The target is a bacterial nucleotidyltransferase.

Target sequence: MAALGRALALPEDDITRDASIQRFEFSMELAWKVSKRWLGTDTSAPKQVIREMGQAGLISDVVLWLEAIDQRNLSSHTYNEDLAREVYAFASGFLPELQSLLDRVQQP

Starting minibinder: SDDDDDDLDELIAELEELMRQMERQIEKLEKRIKALEEAAEDEEDGEKKARLKRIVAFLIDNIADLRSDIKLAKYIIRIVEERRQ

Computed backbone of the complex, before any changes:
């Protein structure tokens, strides 16, 4: 019962979580570089860039994007399993927002 | 104008480095898939075997997503290169 449930979860949680977090990190970096170029901003402060993206209409949920920056920072500095699961859950739900931004930067 | 060209060159270089990092991740995942497929083939427990195959399927999808991100980076580089013309 409980042992079977834990056995089914362990390898999938560790390996798939790592791959998802890594892809999230790459996708955030791609979005960041593209958005700075689109905005023409010289600021390097990530949260300020996010606010400017909202002002320019590139994103609609500024608060969610600010959380994405915090989650990206957490993924680089912790091996705590509860935090890793939090980042994984966030990353999985955030990918549509990343795709929406990337679609918009291809338009005038 | 010269400042604009330097900024575009910097963006291209950064996107090329990001693409190299994504390619290295794909190579890492392909090696992991091969090892997992071999483990699944040797596994006698049906539930453990099924879990290994689900992980493989997930990693294959993850690689496809990374390749899509690489295609987007290449497209942006092409657009930036064309504007320099």
């Amino acid at each position: 019962m409980a042992a079977l449930g834990r056995a089914l979860a362990l390898p999938e949680d560790d390996i798939t979580r790592d791959a998802s977090i890594q892809r999230f990190e790459f996708s955030m970096e791609l979005a960041w570089k593209v958005s700075k170029r689109w905005l023409g901003t010289d600021t390097s402060a990530p949260k300020q860039v996010i606010r400017e993206m909202g002002q320019a209409g590139l994103i609609s949920d500024v608060v969610l994007w600010l959380e994405a920056i915090d989650q990206r920072n957490l993924s680089s500095h912790t091996y705590n399993e509860d935090l890793a699961r939090e980042v994984y859950a966030f990353a999985s739900g955030f990918l549509p927002e990343l795709q929406s931004l990337l679609d918009r930067v291809q338009q005038p | 104008s010269d400042d604009d060209d330097d900024d575009l060159d910097e963006l291209i270089a950064e996107l090329e480095e990001l693409m190299r990092q994504m390619e290295r991740q794909i190579e890492k995942l392909e090696k992991r898939i091969k090892a997992l497929e071999e483990a699944a083939e040797d596994e006698e427990d049906g539930e453990k075997k099924a879990r290994l195959k689900r992980i493989v399927a997930f990693l294959i999808d993850n690689i496809a997503d990374l390749r899509s991100d690489i295609k987007l980076a290449k497209y942006i580089i092409r657009i930036v290169e064309e504007r320099r013309q």

Every structure and every effect on binding described here is a computer prediction, not a measurement.

## Step 1: Leu18

How does L18R, in the binder's first helix, compare with the starting design?

Result: It is far inferior by the score. Leu18 rests against the target's Phe26, Glu29 and Leu30, whereas the arginine variant cannot be placed on the target with confidence. A long, charged side chain probably suits this largely hydrophobic patch poorly, even with a glutamate nearby. The starting design remains the baseline, the best design so far.

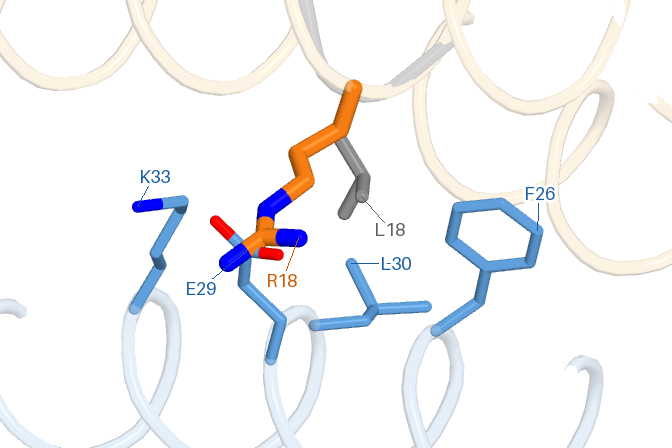
L18R laid onto the earlier pose, with the old side chain gray, the new one orange, and target Phe26, Glu29, Leu30 and Lys33 blue. Only one of the repeated predictions is pictured each time, with dashes for its possible hydrogen bonds; the text follows the consensus of the predictions, so the two can differ.

## Step 2: Leu72

What does L72V do in the second helix?

Result: Predicted affinity is higher, and this becomes the baseline. Valine keeps leucine's contacts with target Leu102 and Gln106 and adds Leu30. The shorter side chain may let the helix settle more snugly against these leucines.

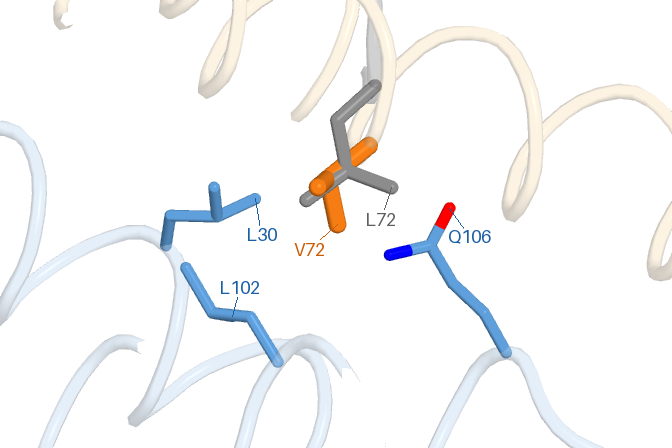
L72V with target Leu30, Leu102 and Gln106.

## Step 3: Ile76

One turn further along, what is the effect of I76Y?

Result: The change is predicted to be advantageous and is carried forward. Isoleucine touches only target Val34. Tyrosine keeps that contact, lies against Arg37, and hydrogen-bonds to the backbone of Val34 and Trp38. A broad ring with a polar tip seems to suit a site offering both nonpolar surface and accessible backbone.

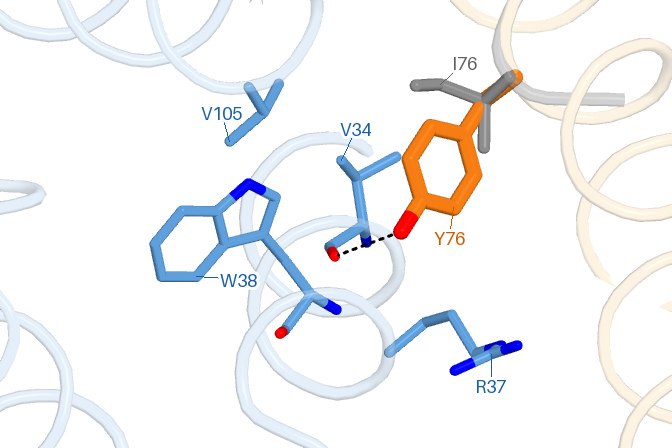
I76Y with target Val34, Arg37, Trp38 and Val105.

## Step 4: Arg51

How does the design respond to R51N, early in the second helix?

Result: Predicted affinity is about the same, so the baseline stands. Arginine leans on target Glu12, while asparagine hydrogen-bonds to it; elsewhere, binder Arg32 comes to touch target Ile15. Trading one polar partner for another apparently matters little here.

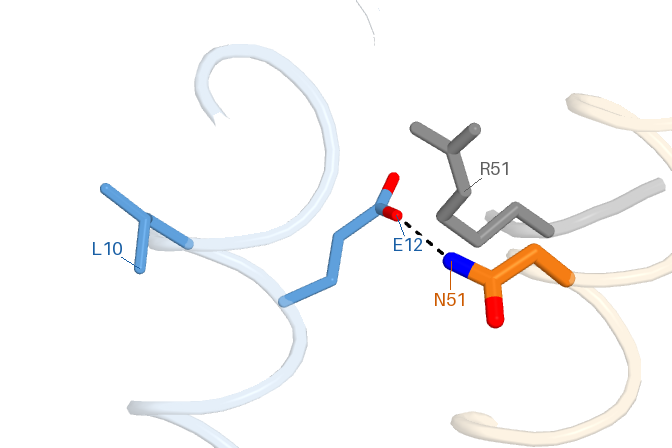
R51N with target Leu10 and Glu12.

## Step 5: Leu18

What happens with L18W in the first helix?

Result: The change is predicted to be severely damaging and is dropped. Tryptophan retains target Phe26, Glu29 and Leu30, reaches Lys33, and hydrogen-bonds to the Phe26 backbone. Binder Arg51 also gains a salt bridge to target Asp13. However, binder Glu14 and Ile55 no longer rest against target Lys33 and Glu12, respectively. Both replacements for Leu18 are larger than leucine, which suggests limited room: extra contacts need not mean a better fit.

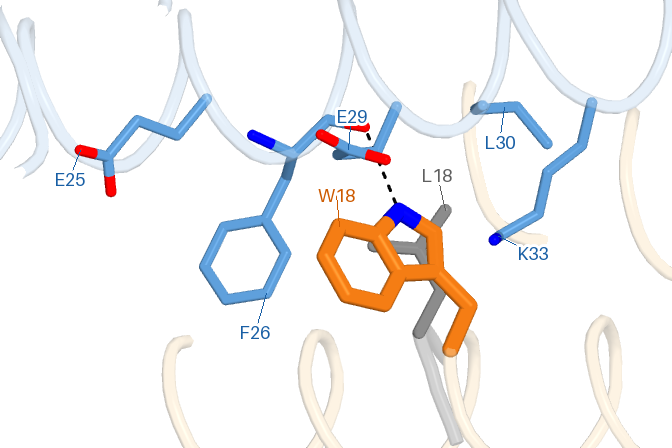
L18W with target Glu25, Phe26, Glu29, Leu30 and Lys33.

## Step 6: Leu8, Gln25, Arg54 and Asp65

What comes of combining L8G and Q25T in the first helix with R54A and D65G in the second?

Result: The variant is superior by the score, and all four changes enter the baseline. Gly8 only grazes target Arg37, which leucine lay against. Thr25 keeps glutamine's contacts with target Gln22 and Phe26, and position 54 has no lasting contact either way.

Gly65 gives up a salt bridge to target Arg23, as does binder Asp69. Binder Asp61 forms one instead, Asn62 now touches Arg23, and Leu66 reaches target Phe26. This rearrangement may improve the fit, but no single change can be credited.

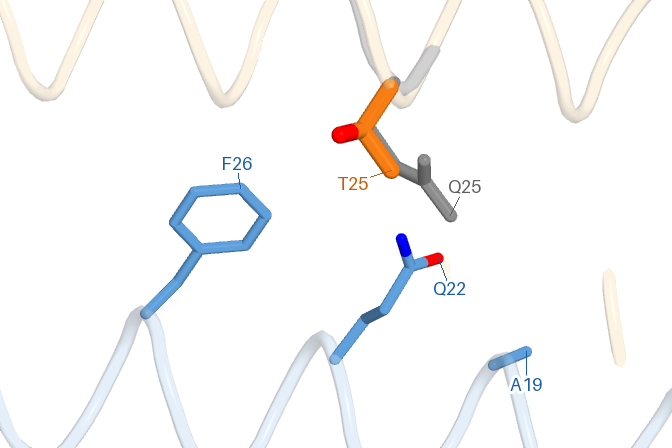
Q25T with target Ala19, Gln22 and Phe26.

## Step 7: Ile55

Does I55L, in the second helix, make a difference?

Result: It is predicted to be tolerated, without gain, and Ile55 stays. Isoleucine contacts target Glu12 and Thr16; leucine contacts Glu12 and Ile15. The two are equal in size and similarly hydrophobic, and seem to cover this surface equally well.

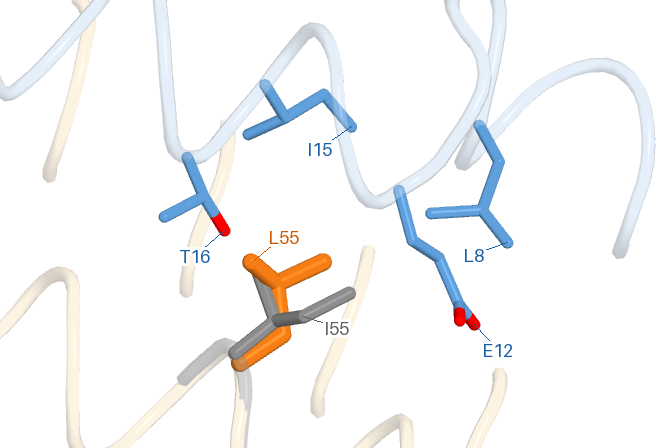
I55L with target Leu8, Glu12, Ile15 and Thr16.

## Step 8: Ile55, Val72, Tyr76 and Arg83

How do I55T, V72F, Y76A and R83E fare together along the second helix?

Result: Predicted affinity is much lower, and none is kept. Thr55 only brushes the target. Ala76 scarcely reaches target Val34, losing tyrosine's contacts with Arg37 and Val105, including the backbone hydrogen bond that in this baseline goes to Val105. Binder Asp61 also loses target Arg23.

On the other hand, Phe72 adds contacts with target Val34 and Val105, and Glu83 turns a like-charge encounter with Arg37 into a salt bridge. Losing the tyrosine or crowding position 72 could outweigh these gains, though the effects cannot be separated.

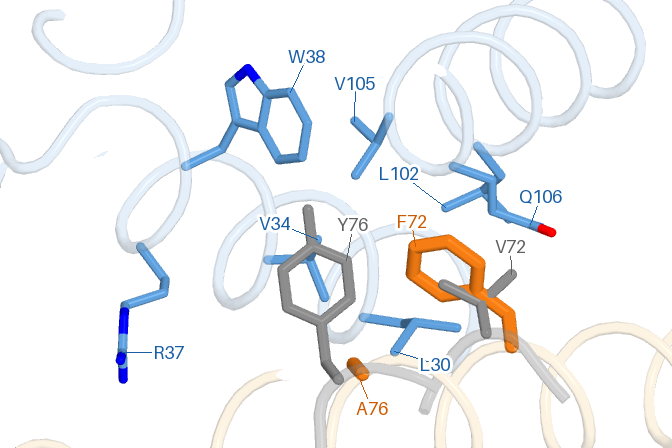
V72F and Y76A with target Leu30, Val34, Arg37, Trp38, Leu102, Val105 and Gln106.

## Step 9: Leu15, Arg51, Tyr75 and Tyr76

What follows from L15A in the first helix plus R51V, Y75Q and Y76F in the second?

Result: By the score, this set is greatly inferior, and the baseline holds. Ala15 loses leucine's contact with target Lys33. Val51 touches target Glu12 but cannot form the salt bridge that arginine now makes. Gln75 hardly meets target Gln106, whose backbone Tyr75 hydrogen-bonds. Phe76 lies on target Lys33, Val34 and Arg37 but loses Val105, having no hydroxyl to bond to its backbone.

Binder Asp61 also loses its bridge to target Arg23, and Asp69 its packing against Ser27. The two tyrosines plausibly anchor this end of the helix, but neither is tested alone here.

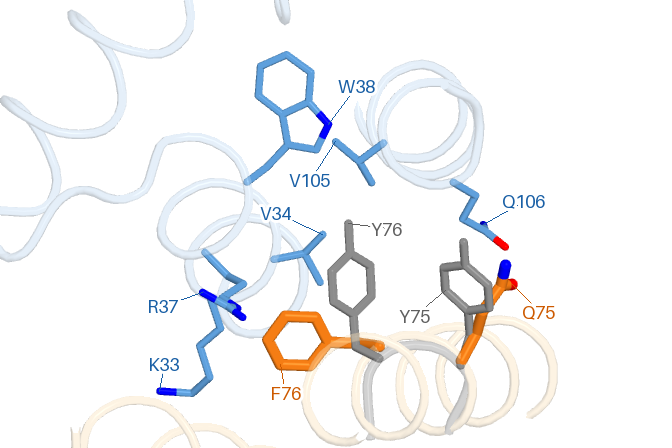
Y76F and Y75Q with target Lys33, Val34, Arg37, Trp38, Val105 and Gln106.

## Step 10: Glu14

What is the effect of shortening a first-helix side chain with E14D?

Result: Predicted affinity hardly moves, and Glu14 is retained. Both acids touch target Lys33 and form a salt bridge with it, probably because the flexible lysine can meet either length. A new bridge from binder Arg51 to target Asp13 brings no evident benefit.

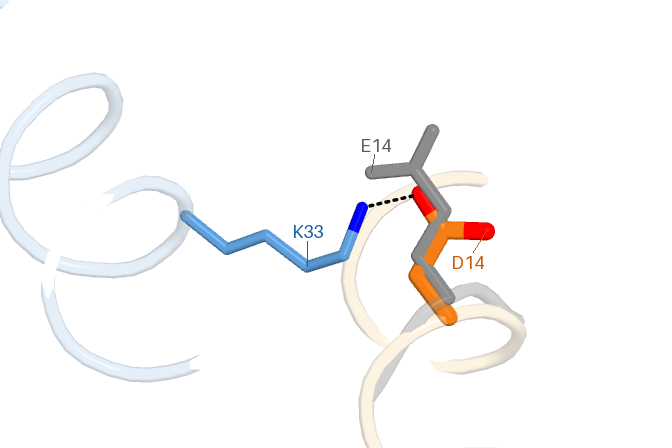
E14D with target Lys33.

## Step 11: Arg51

How does R51Y compare with the baseline?

Result: The two are level by the score, so arginine stays. Its salt bridge to target Glu12 gives way to a tyrosine hydrogen bond to Asp13. With asparagine also tolerated, position 51 appears not to need a positive charge.

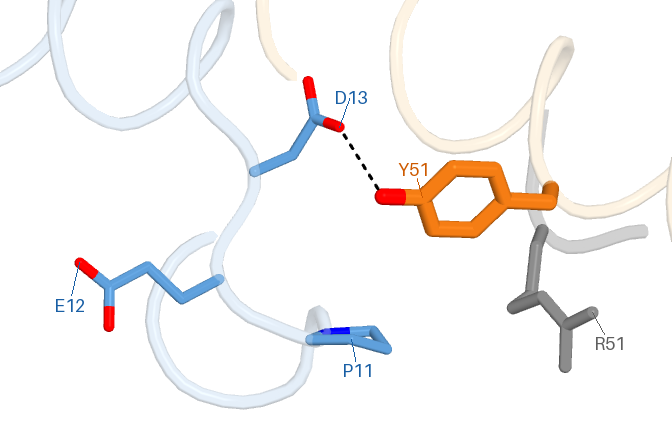
R51Y with target Pro11, Glu12 and Asp13.

## Step 12: Asp61

What does D61T do midway along the second helix?

Result: The change is predicted to be neutral and is not adopted. Threonine makes only glancing contact with target Arg23, so aspartate's salt bridge disappears at no apparent cost. That bridge alone is therefore unlikely to explain either the gain in step 6 or the losses in steps 8 and 9.

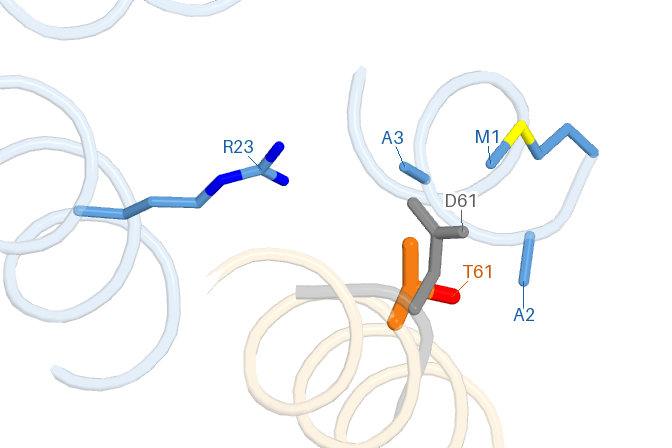
D61T with target Met1, Ala2, Ala3 and Arg23.

## Step 13: Asp69

Two turns further on, how does D69I perform?

Result: Predicted affinity is far lower, and Asp69 is kept. Both side chains sit against target Ser27 and Leu30, but only aspartate hydrogen-bonds to Ser27. Isoleucine may leave the serine hydroxyl covered and without a partner, and its branched shape may also fit poorly.

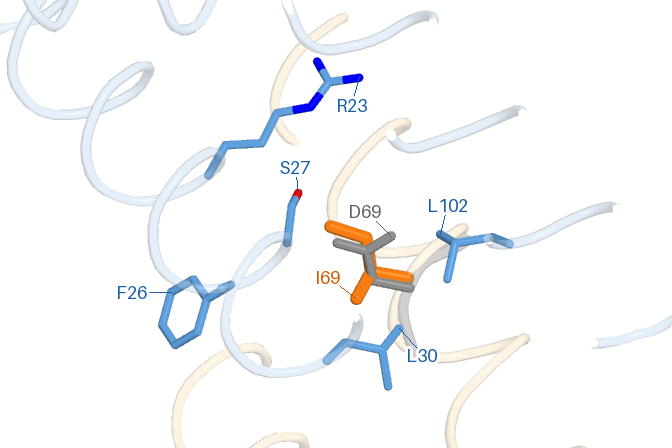
D69I with target Arg23, Phe26, Ser27, Leu30 and Leu102.

## Step 14: Gly8, Leu18, Thr25 and Asn62

What happens when G8Y, L18W and T25A in the first helix join N62W in the second?

Result: The combination is predicted to be highly damaging and is discarded. No reliable bound arrangement emerges, so the new contacts cannot be read. In the baseline, Gly8 skims target Arg37, Leu18 and Thr25 share Phe26, and Asn62 hydrogen-bonds to the Ala19 backbone. L18W fared badly alone in step 5 and may be sufficient cause, leaving the other changes unjudged.

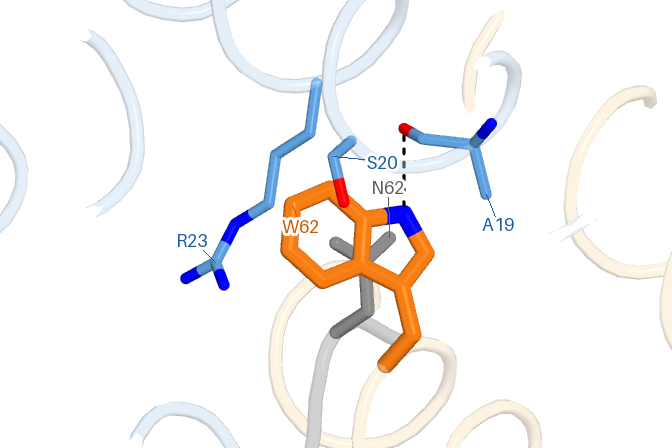
N62W with target Ala19, Ser20 and Arg23.

## Step 15: Gln21, Asn62, Asp69 and Tyr75

How does Q21R in the first helix fare alongside N62E, D69S and Y75N in the second?

Result: The variant is markedly inferior by the score, leaving the baseline intact. Arg21 keeps target Phe26 and gains a salt bridge to Glu29. Glu62 bridges to target Arg23 but loses asparagine's bond to the Ala19 backbone. Ser69 makes little contact with target Ser27 and Leu30, and no hydrogen bond. Asn75 hydrogen-bonds to target Gln106 but lacks tyrosine's packing.

Binder Asp61 and Val72 also lose target Arg23 and Leu102, respectively. The new charge pairs seem not to compensate for the lost close contacts. The loss at position 69 echoes step 13, although it is not isolated here.

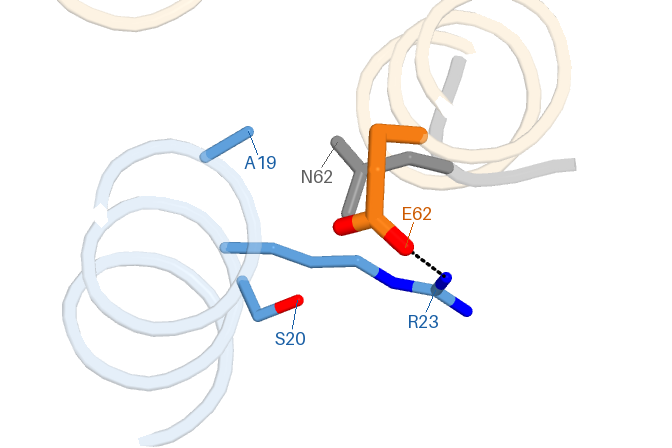
N62E with target Ala19, Ser20 and Arg23.

## Step 16: Asp5, Leu11, Glu43 and Leu66

What is the outcome of the loop changes D5W and E43S together with the helix changes L11D and L66Q?

Result: Predicted affinity is lower, and the set is not kept. Neither loop position holds a steady target contact, before or after. Asp11 trades leucine's packing on target Lys33 and Arg37 for a salt bridge to Arg37. Gln66 keeps target Arg23 but loses Phe26.

The binder shifts on the target, with Asp61 losing its bridge to Arg23, Asp69 its packing on Ser27, and Tyr76 its packing on Val105. Making two interface leucines polar is a plausible, unproven cause.

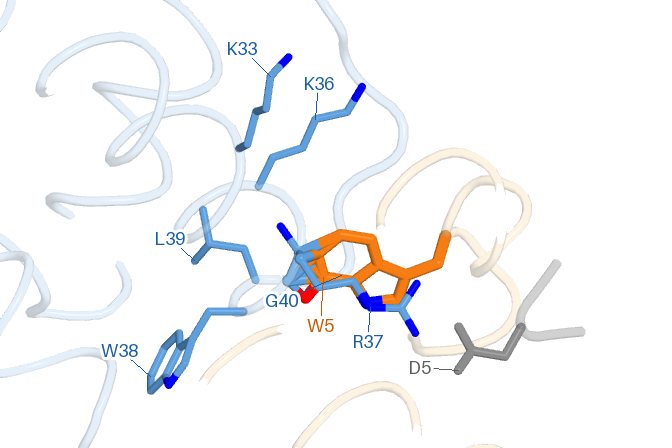
D5W with target Lys33, Lys36, Arg37, Trp38, Leu39 and Gly40, the old binder laid onto the new pose.

## What this target wants

The best design is the baseline from step 6, carrying L8G, Q25T, R54A, D65G, L72V and I76Y. It is far superior to the start by the score, and its interface is predicted with confidence.

Final sequence: SDDDDDDGDELIAELEELMRQMERTIEKLEKRIKALEEAAEDEEDGEKKARLKAIVAFLIDNIAGLRSDIKVAKYYIRIVEERRQ

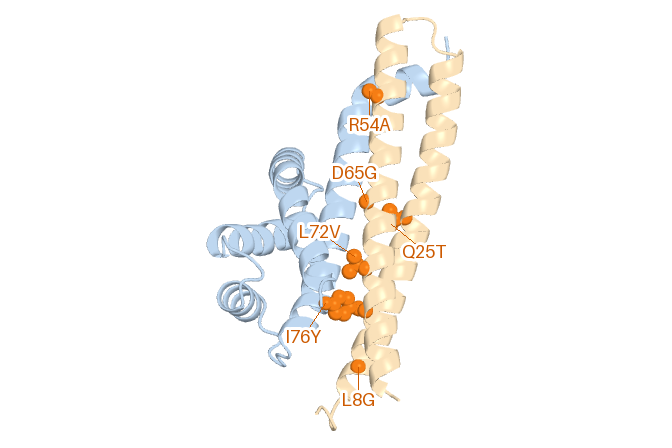
The final complex, with the target pale blue, the binder pale orange, and side chains that differ from the start as orange spheres.

The predictions favor a binder whose two helices cover the target's Phe26 and Leu30 and extend toward Val34 and Leu102. Single changes give the clearest guidance: a moderately sized hydrophobic leucine at binder position 18, an aspartate at 69 to hydrogen-bond with target Ser27, a compact valine at 72, and a tyrosine at 76 that both packs and bonds to target backbone.

Changes made in groups suggest, less firmly, keeping binder Leu11, Leu15 and Leu66 for packing, and Asn62 and Tyr75 for their backbone hydrogen bonds. There is more freedom elsewhere: position 14 accepts either acid, 51 arginine, asparagine or tyrosine, 55 isoleucine or leucine, and 61 aspartate or threonine.

The predictions disfavor large side chains at 18, replacing the hydrogen-bonding aspartate at 69 with a hydrophobic residue, and sets of changes that give up close packing or hydrogen bonds in return for new salt bridges.